# Tuning a nanobody against a bacterial plasmid maintenance killer protein

The starting design was a nanobody set against a helical patch and neighboring loops of a bacterial plasmid maintenance system killer protein. Every structure and binding outcome here was computed, and none was measured.

Target: MATESDEASPQGPDQERAPPLYRDKRTARFANGERVREFQAFEEQAKKRLLILSAAVSRQGLMLLPSNRFEALGGDRKGQFSIRINQQWRICFEWPERSPRPFNIEIVDYH

Starting nanobody: QVQLQESGGGLVQPGGSLRLSCAASGTTVRTYIMGWYRQAPGKERELVASILPSGSTLYAESVEGRFTISRDNVKNTLYLQMNSLKPEDTAMYYCRDNNSGSWGQGTQVTVSS

A model of the two together, with the target as the first chain:
Amino acid sequence: MATESDEASPQGPDQERAPPLYRDKRTARFANGERVREFQAFEEQAKKRLLILSAAVSRQGLMLLPSNRFEALGGDRKGQFSIRINQQWRICFEWPERSPRPFNIEIVDYH
Amino acid sequence: QVQLQESGGGLVQPGGSLRLSCAASGTTVRTYIMGWYRQAPGKERELVASILPSGSTLYAESVEGRFTISRDNVKNTLYLQMNSLKPEDTAMYYCRDNNSGSWGQGTQVTVSS
Repeated sequence: MATESDEASPQGPDQERAPPLYRDKRTARFANGERVREFQAFEEQAKKRLLILSAAVSRQGLMLLPSNRFEALGGDRKGQFSIRINQQWRICFEWPERSPRPFNIEIVDYH
Repeated sequence: QVQLQESGGGLVQPGGSLRLSCAASGTTVRTYIMGWYRQAPGKERELVASILPSGSTLYAESVEGRFTISRDNVKNTLYLQMNSLKPEDTAMYYCRDNNSGSWGQGTQVTVSS
């Protein structure tokens, strides 16, 4: 689409209703199969957890899998949820009930 | 409008093989993820296999080593190769485009001795 987004934004914001699938570029690159230096040490764990999230049809499915360690987050991340990649890293995302899938998916170093 | 059409189901003996296809239309192939799910009588629909745009795959434990998911981006088609079929694989099989939440109509697989 390239830029031909066709005149997409002459006057106002294009569209804020469709939040991005991934919150940041490194997560998006990783999901597309690119190697991400910061994720190398746990790459296979991250791939597996991202697949689990991506294949889920509902939040309930995520909650029912114990290895996800599903959490509703608070504080600066209120409104987000997480599932664990390992003891330190998580996948954070938003998933309101009416959405067919999560969005703003982010692999996060979460101490 | 996204449309998904499964095919390739049928009746097969234990130990046999089938290849399912899911032809997609009405969307560009910029899938978030696509996958195969199945529903046996009296059970909830469950994930069988899924594939990320990167090509990374995930399988249910019960089918790992026997089933292979793949896709053909030119034909916009998702496949499920099922080998070493068992009676417990009997189910209606559906493909799903997880970006839109759309399901196909399903194709029946029956493994019967």

Residues are numbered sequentially along each chain, not by an antibody scheme, and all replacements were in the binder.

The binder's CDR1 rested on target Leu21, Ser54, Ala55 and Arg101, while CDR2 lay against target Asn32, Leu51 and Ile52. In CDR3, Asn98 hydrogen-bonded to the backbone of target Ser54 and Ala55, Asn99 bonded to target Arg101, and Arg96 leaned on target Val57. Framework residues Tyr37, Leu47 and Trp103 covered the target's Ala55 and Val57.

## 1. Leu58 and Ser100

With methionine in place of Leu58 and valine in place of Ser100, predicted engagement of the target waned. Met58 met target Leu51 and Ile52 just as leucine had, and position 100 still only grazed target Pro100. The contacts did not explain the decline.

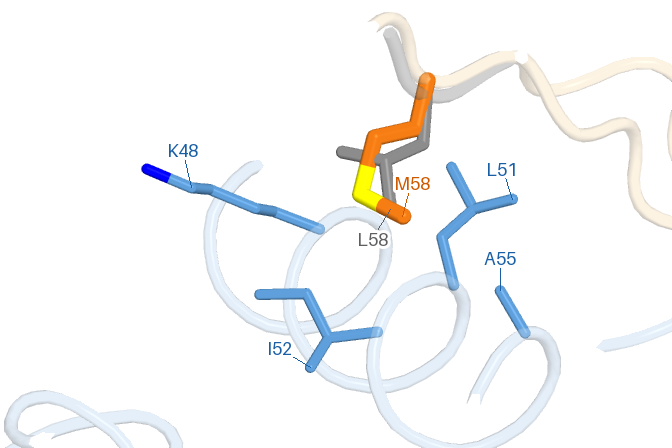
Methionine (orange) in place of Leu58 (gray), beside target Leu51, Ile52 and Ala55 (blue). Each close-up shows one of several predicted models, with close polar atoms joined by dashes; the text counts only contacts that most of the models share.

## 2. Arg96 and Asn99

Methionine in place of Arg96 and glutamate in place of Asn99 sharply reduced predicted binding. The mutant could not be placed reliably on the target. Glutamate might seem a natural partner for target Arg101, but any benefit was apparently outweighed by giving up Asn99, Arg96 (which had touched target Val57) or both.

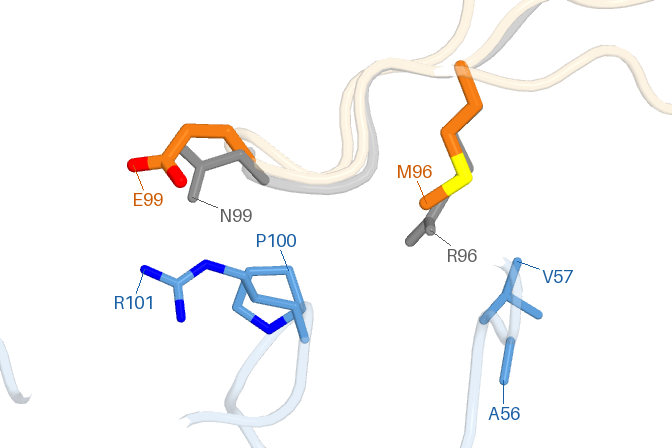
Met96 and Glu99 laid onto the parent's pose, near target Val57, Pro100 and Arg101.

## 3. Ser54, Leu58 and Asn99

After threonine went in place of Ser54, phenylalanine in place of Leu58 and threonine in place of Asn99, modelled binding was far worse than that of the parent sequence. No dependable pose emerged. The original residues had met target Asn32, the Leu51/Ile52 pair and Arg101 respectively, so three separate footholds changed at once.

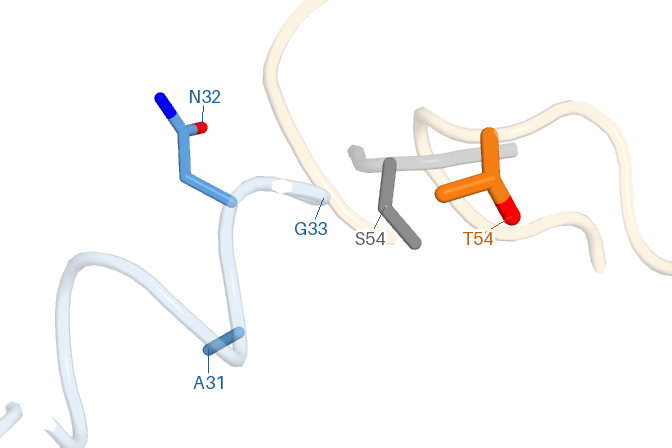
Threonine in place of binder Ser54, near target Ala31, Asn32 and Gly33.

## 4. Ser50, Pro53 and Asn99

With glutamate in place of Ser50, asparagine in place of Pro53 and tryptophan in place of Asn99, computed engagement fell steeply. The binder's position became uncertain. Ser50 had sat close to target Leu51 and Ala55, probably a poor home for a long, charged side chain, though removing the rigid proline or enlarging residue 99 could also have mattered.

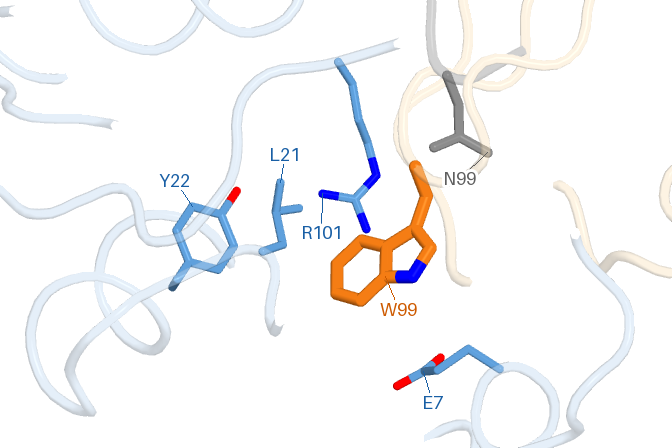
Tryptophan in place of Asn99, near target Leu21, Tyr22 and Arg101.

## 5. Leu52 and Thr57

Methionine in place of Leu52 and tyrosine in place of Thr57 boosted predicted binding. Leucine had reached only target Leu51, whereas the longer, more flexible methionine also reached Ala31 and Lys47. Tyr57, like threonine, merely brushed target Leu51, which made methionine the likelier contributor.

Elsewhere, binder Pro53 took over from binder Ser54 against target Asn32, and Arg96 traded its contact with target Val57 for a hydrogen bond to the backbone of target Pro100. This mutant became the parent sequence.

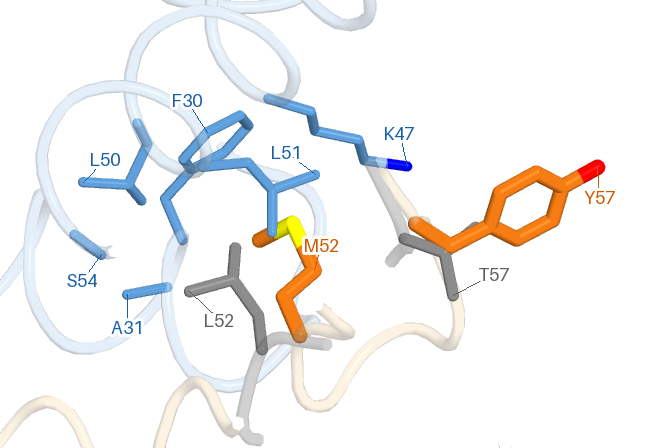
Met52 and Tyr57 in place of leucine and threonine, with target Ala31, Lys47 and Leu51.

## 6. Met52 and Asn98

With leucine back in place of Met52 and proline in place of Asn98, predicted binding was much poorer than the parent's. Leu52 retreated to target Leu51 alone. Proline, which cannot donate a hydrogen bond, lost the asparagine's bond and close fit to target Ser54. Both losses plausibly counted.

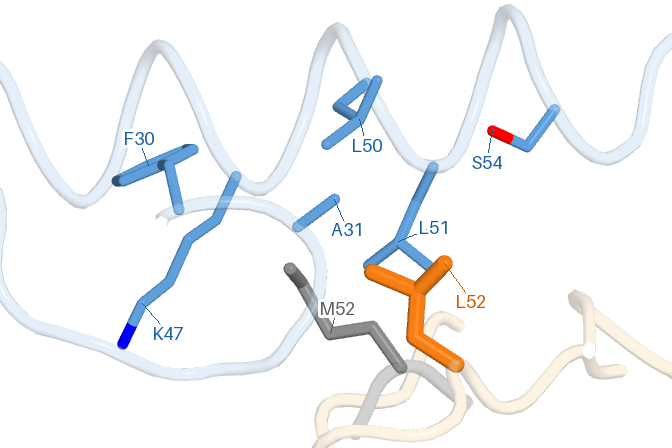
Leucine in place of Met52, with target Ala31, Lys47 and Leu51.

## 7. Ser54 and Asn99

Modelled engagement by the mutant with leucine in place of Ser54 and phenylalanine in place of Asn99 dropped sharply. Both larger side chains gained contacts: Leu54 with target Asn32 and Gly33, and Phe99 with target Arg101. But the binder shifted, and Tyr37, Met52 and Pro53 lost their hold on target Ala55, Lys47 and Asn32 respectively. The added bulk may have unseated its neighbors.

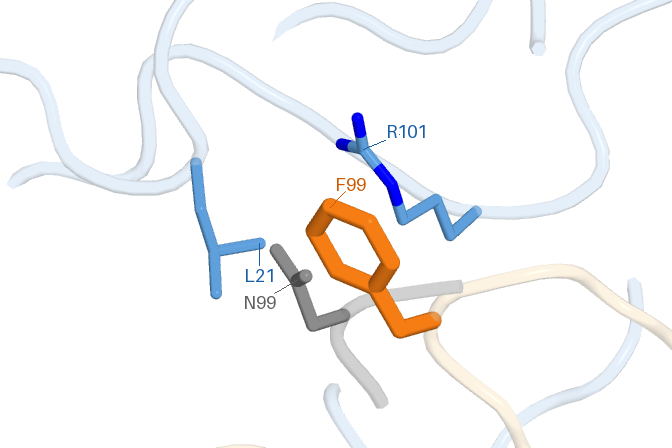
Phenylalanine in place of Asn99, beside target Leu21 and Arg101.

## 8. Arg30 and Ile33

Lysine in place of Arg30 and valine in place of Ile33 left predicted binding about the same. Position 30 lost only a faint touch on target Asn32, and the shorter valine kept target Ser54 but let go of Leu50. As the pose shifted, binder Met52 picked up that leucine and binder Tyr32 gained contacts, perhaps offsetting losses elsewhere. The parent sequence was kept.

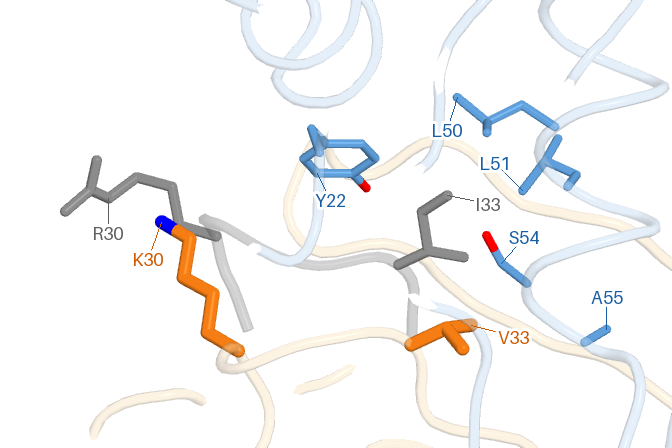
Val33 and Lys30 in place of isoleucine and arginine, with target Leu50, Leu51 and Ser54.

## 9. Ser56, Asn98 and Asn99

Given leucine in place of Ser56, alanine in place of Asn98 and isoleucine in place of Asn99, the binder was predicted to bind far less well than the parent sequence. It found no convincing pose. Three polar side chains had turned nonpolar, and alanine could not supply Asn98's side-chain hydrogen bonding near target Ser54, one possible cause.

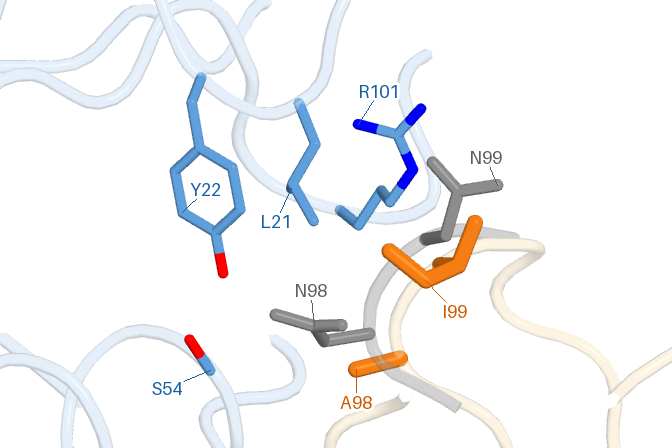
Ala98 and Ile99 in place of the asparagines, near target Leu21, Ser54 and Arg101.

## 10. Tyr57 and Asn98

With phenylalanine in place of Tyr57 and tyrosine in place of Asn98, computed engagement weakened greatly. Position 57 remained at the margin of target Leu51. Tyr98 lay against target Ser54 and bonded through its backbone to target Arg101, but the asparagine's hydrogen bond to that serine was gone. A large ring seemed a poor substitute for a compact amide.

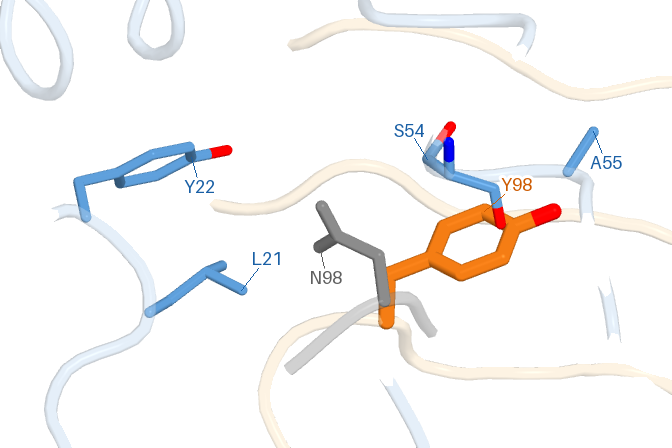
Tyrosine in place of Asn98, near target Leu21, Ser54 and Ala55.

## 11. Ser56, Asn98 and Asn99

Aspartate in place of Ser56, alanine in place of Asn98 and tyrosine in place of Asn99 cut predicted binding severely. Asp56 formed a salt bridge with target Lys47, though near the like-charged Glu44. Tyr99 kept the earlier contacts with target Leu21 and Arg101. The clearest loss was at Ala98, which no longer bonded to target Ser54 and hardly reached it.

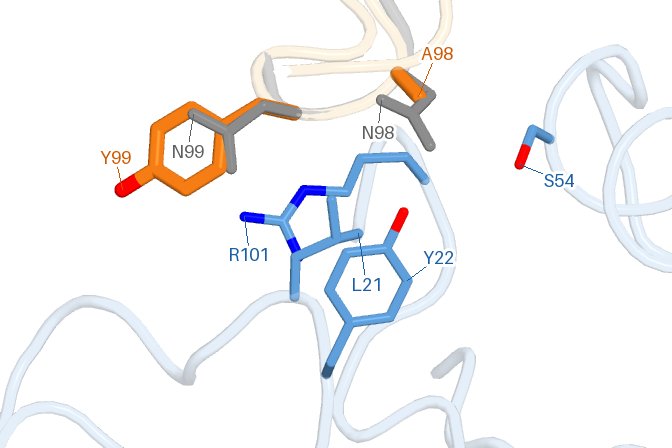
Ala98 and Tyr99 in place of the asparagines, with target Leu21, Ser54 and Arg101.

## 12. Thr31, Tyr32 and Ile33

With serine in place of Thr31, glutamine in place of Tyr32 and leucine in place of Ile33, modelled binding fell far below the parent's. Residues 31 and 32 made no lasting contact, leaving target Leu21 without its tyrosine partner, and Leu33 swapped target Leu50 for Leu51. Binder Asn98 also came away from target Ser54, suggesting that the disturbance had spread to CDR3.

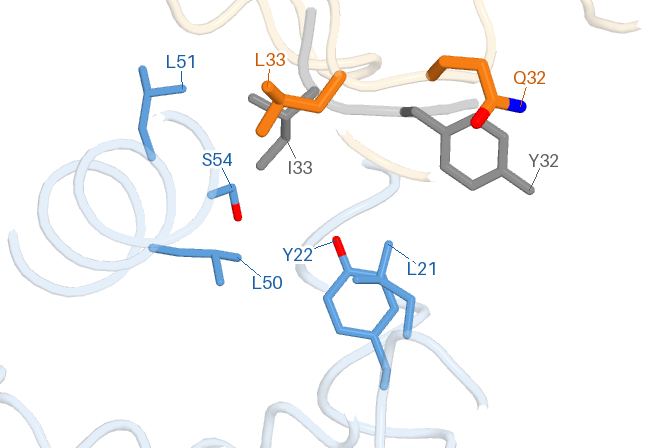
Gln32 and Leu33 in place of tyrosine and isoleucine, with target Leu21, Leu50, Leu51 and Ser54.

## 13. Ser50 and Tyr57

Predicted engagement by the mutant with lysine in place of Ser50 and isoleucine in place of Tyr57 declined steeply. No trustworthy pose was found. As with glutamate earlier, a long, charged residue at position 50 may have crowded target Leu51 and Ala55, although neither was tested alone.

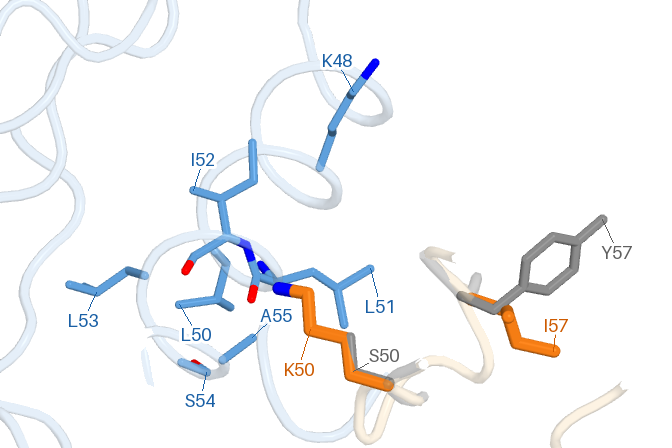
Lys50 and Ile57 laid onto the parent's pose, near target Leu51, Ser54 and Ala55.

## 14. Tyr57 and Leu58

Phenylalanine in place of Tyr57 and histidine in place of Leu58 reduced predicted binding. Phe57 stayed peripheral, while His58 kept target Leu51 but lost Ile52. The binder shifted, and its Tyr37 and Leu47 no longer packed against target Ala55. A polar ring probably matched this greasy patch less well than leucine.

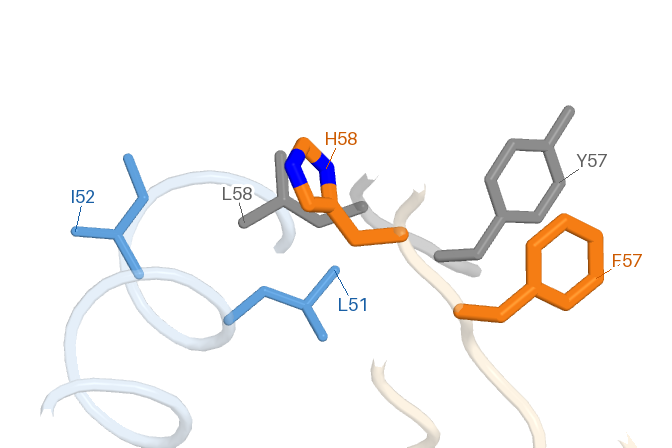
His58 and Phe57 in place of leucine and tyrosine, beside target Leu51 and Ile52.

## 15. Ser56 and Ser100

With aspartate in place of Ser56 and threonine in place of Ser100, computed binding was better than that of the parent sequence. Serine had only skimmed target Lys47, but aspartate settled against it and formed a salt bridge, despite target Glu44 nearby. Thr100 added no firm contact, so the charge pair was the likelier cause. This suggested that mutant 11 had suffered from its asparagine replacements. Both new residues were carried forward.

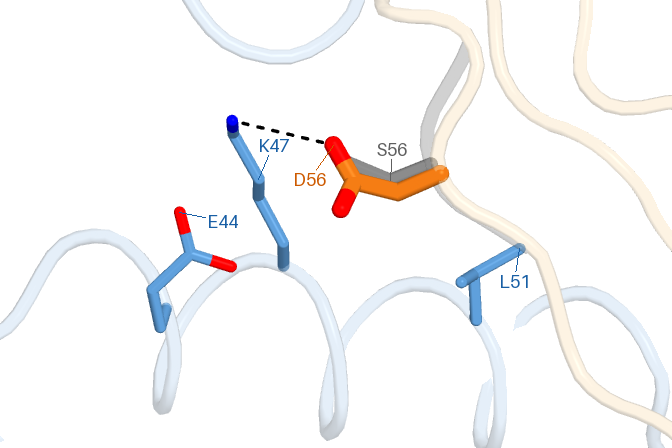
Aspartate in place of Ser56, with target Glu44, Lys47 and Leu51.

## 16. Tyr32 and Ile33

With histidine in place of Tyr32 and aspartate in place of Ile33, modelled engagement waned. His32 lost target Leu21. Asp33 hydrogen-bonded to target Ser54 but gave up Leu50, and binder Asn98 lost its own bond to that serine. The new bond seemingly did not repay putting a charge beside hydrophobic surface.

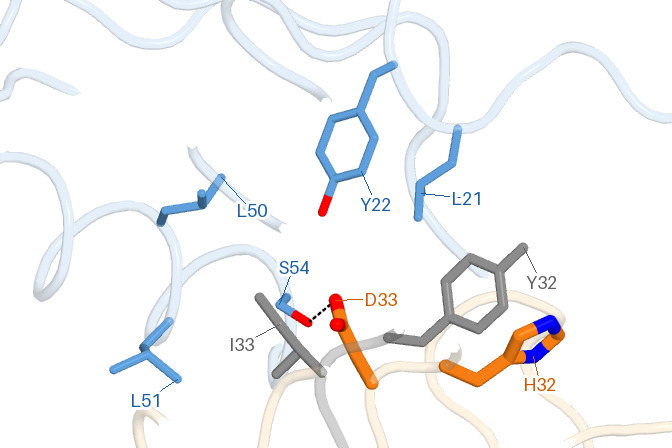
His32 and Asp33 in place of tyrosine and isoleucine, with target Leu21, Leu50 and Ser54.

## 17. Tyr32, Tyr57 and Gly101

Serine in place of Tyr32, threonine in place of Tyr57 and alanine in place of Gly101 boosted predicted binding. Where glycine had scarcely reached, alanine packed against target Pro100 and Arg101, plausibly thanks to its methyl group. Ser32 left target Leu21, but binder Asn99 gained contact there, and Asn98 moved its hydrogen bond to the backbone of target Ser54. Thr57 stayed marginal. Neither tyrosine was evidently essential, and all three replacements were kept.

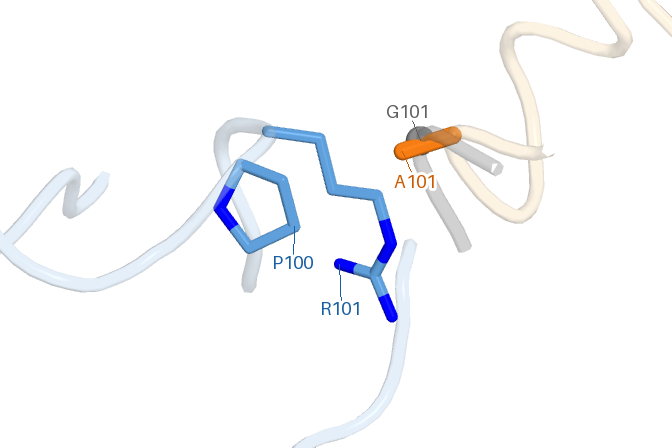
Alanine in place of Gly101, beside target Pro100 and Arg101.

## The resulting design

Mutant 17 was the best overall, with a confidently modelled interface and predicted binding far better than at the start. It differed from the starting nanobody by Ser32, Met52, Asp56, Thr100 and Ala101.

Final sequence: QVQLQESGGGLVQPGGSLRLSCAASGTTVRTSIMGWYRQAPGKERELVASIMPSGDTLYAESVEGRFTISRDNVKNTLYLQMNSLKPEDTAMYYCRDNNTASWGQGTQVTVSS

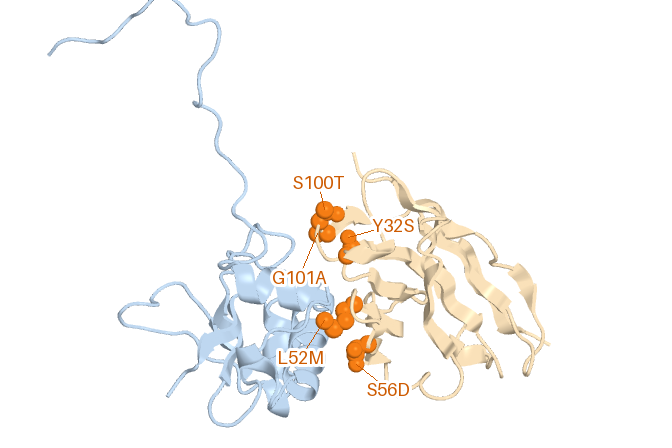
The final complex, with the target pale blue, the binder pale orange and side chains that differ from the start as orange spheres.

## What this target wants

Replacements always came in groups, so preferences at single positions remain inferences. The predictions favored hydrophobic cover for the target's helical patch: binder Ile33 on Leu50 and Ser54, a flexible Met52 across Lys47 and Leu51, and Leu58 on Leu51 and Ile52. Binder Tyr37, Leu47 and Trp103 covered target Ala55 and Val57 throughout the successive parents. At the edges, the predictions favored an acidic residue at binder position 56 to pair with target Lys47, and a small alanine at 101 against target Pro100 and Arg101.

They also favored keeping binder Asn98 against target Ser54, and binder Asn99 by target Leu21 and Arg101. Every mutant that replaced either asparagine was predicted to bind far worse. Binder positions 32 and 57 could do without large rings. The predictions argued against long, charged side chains at binder position 50, against polar residues at 33 or 58, and against bulk that gained a local contact while dislodging the rest of the interface.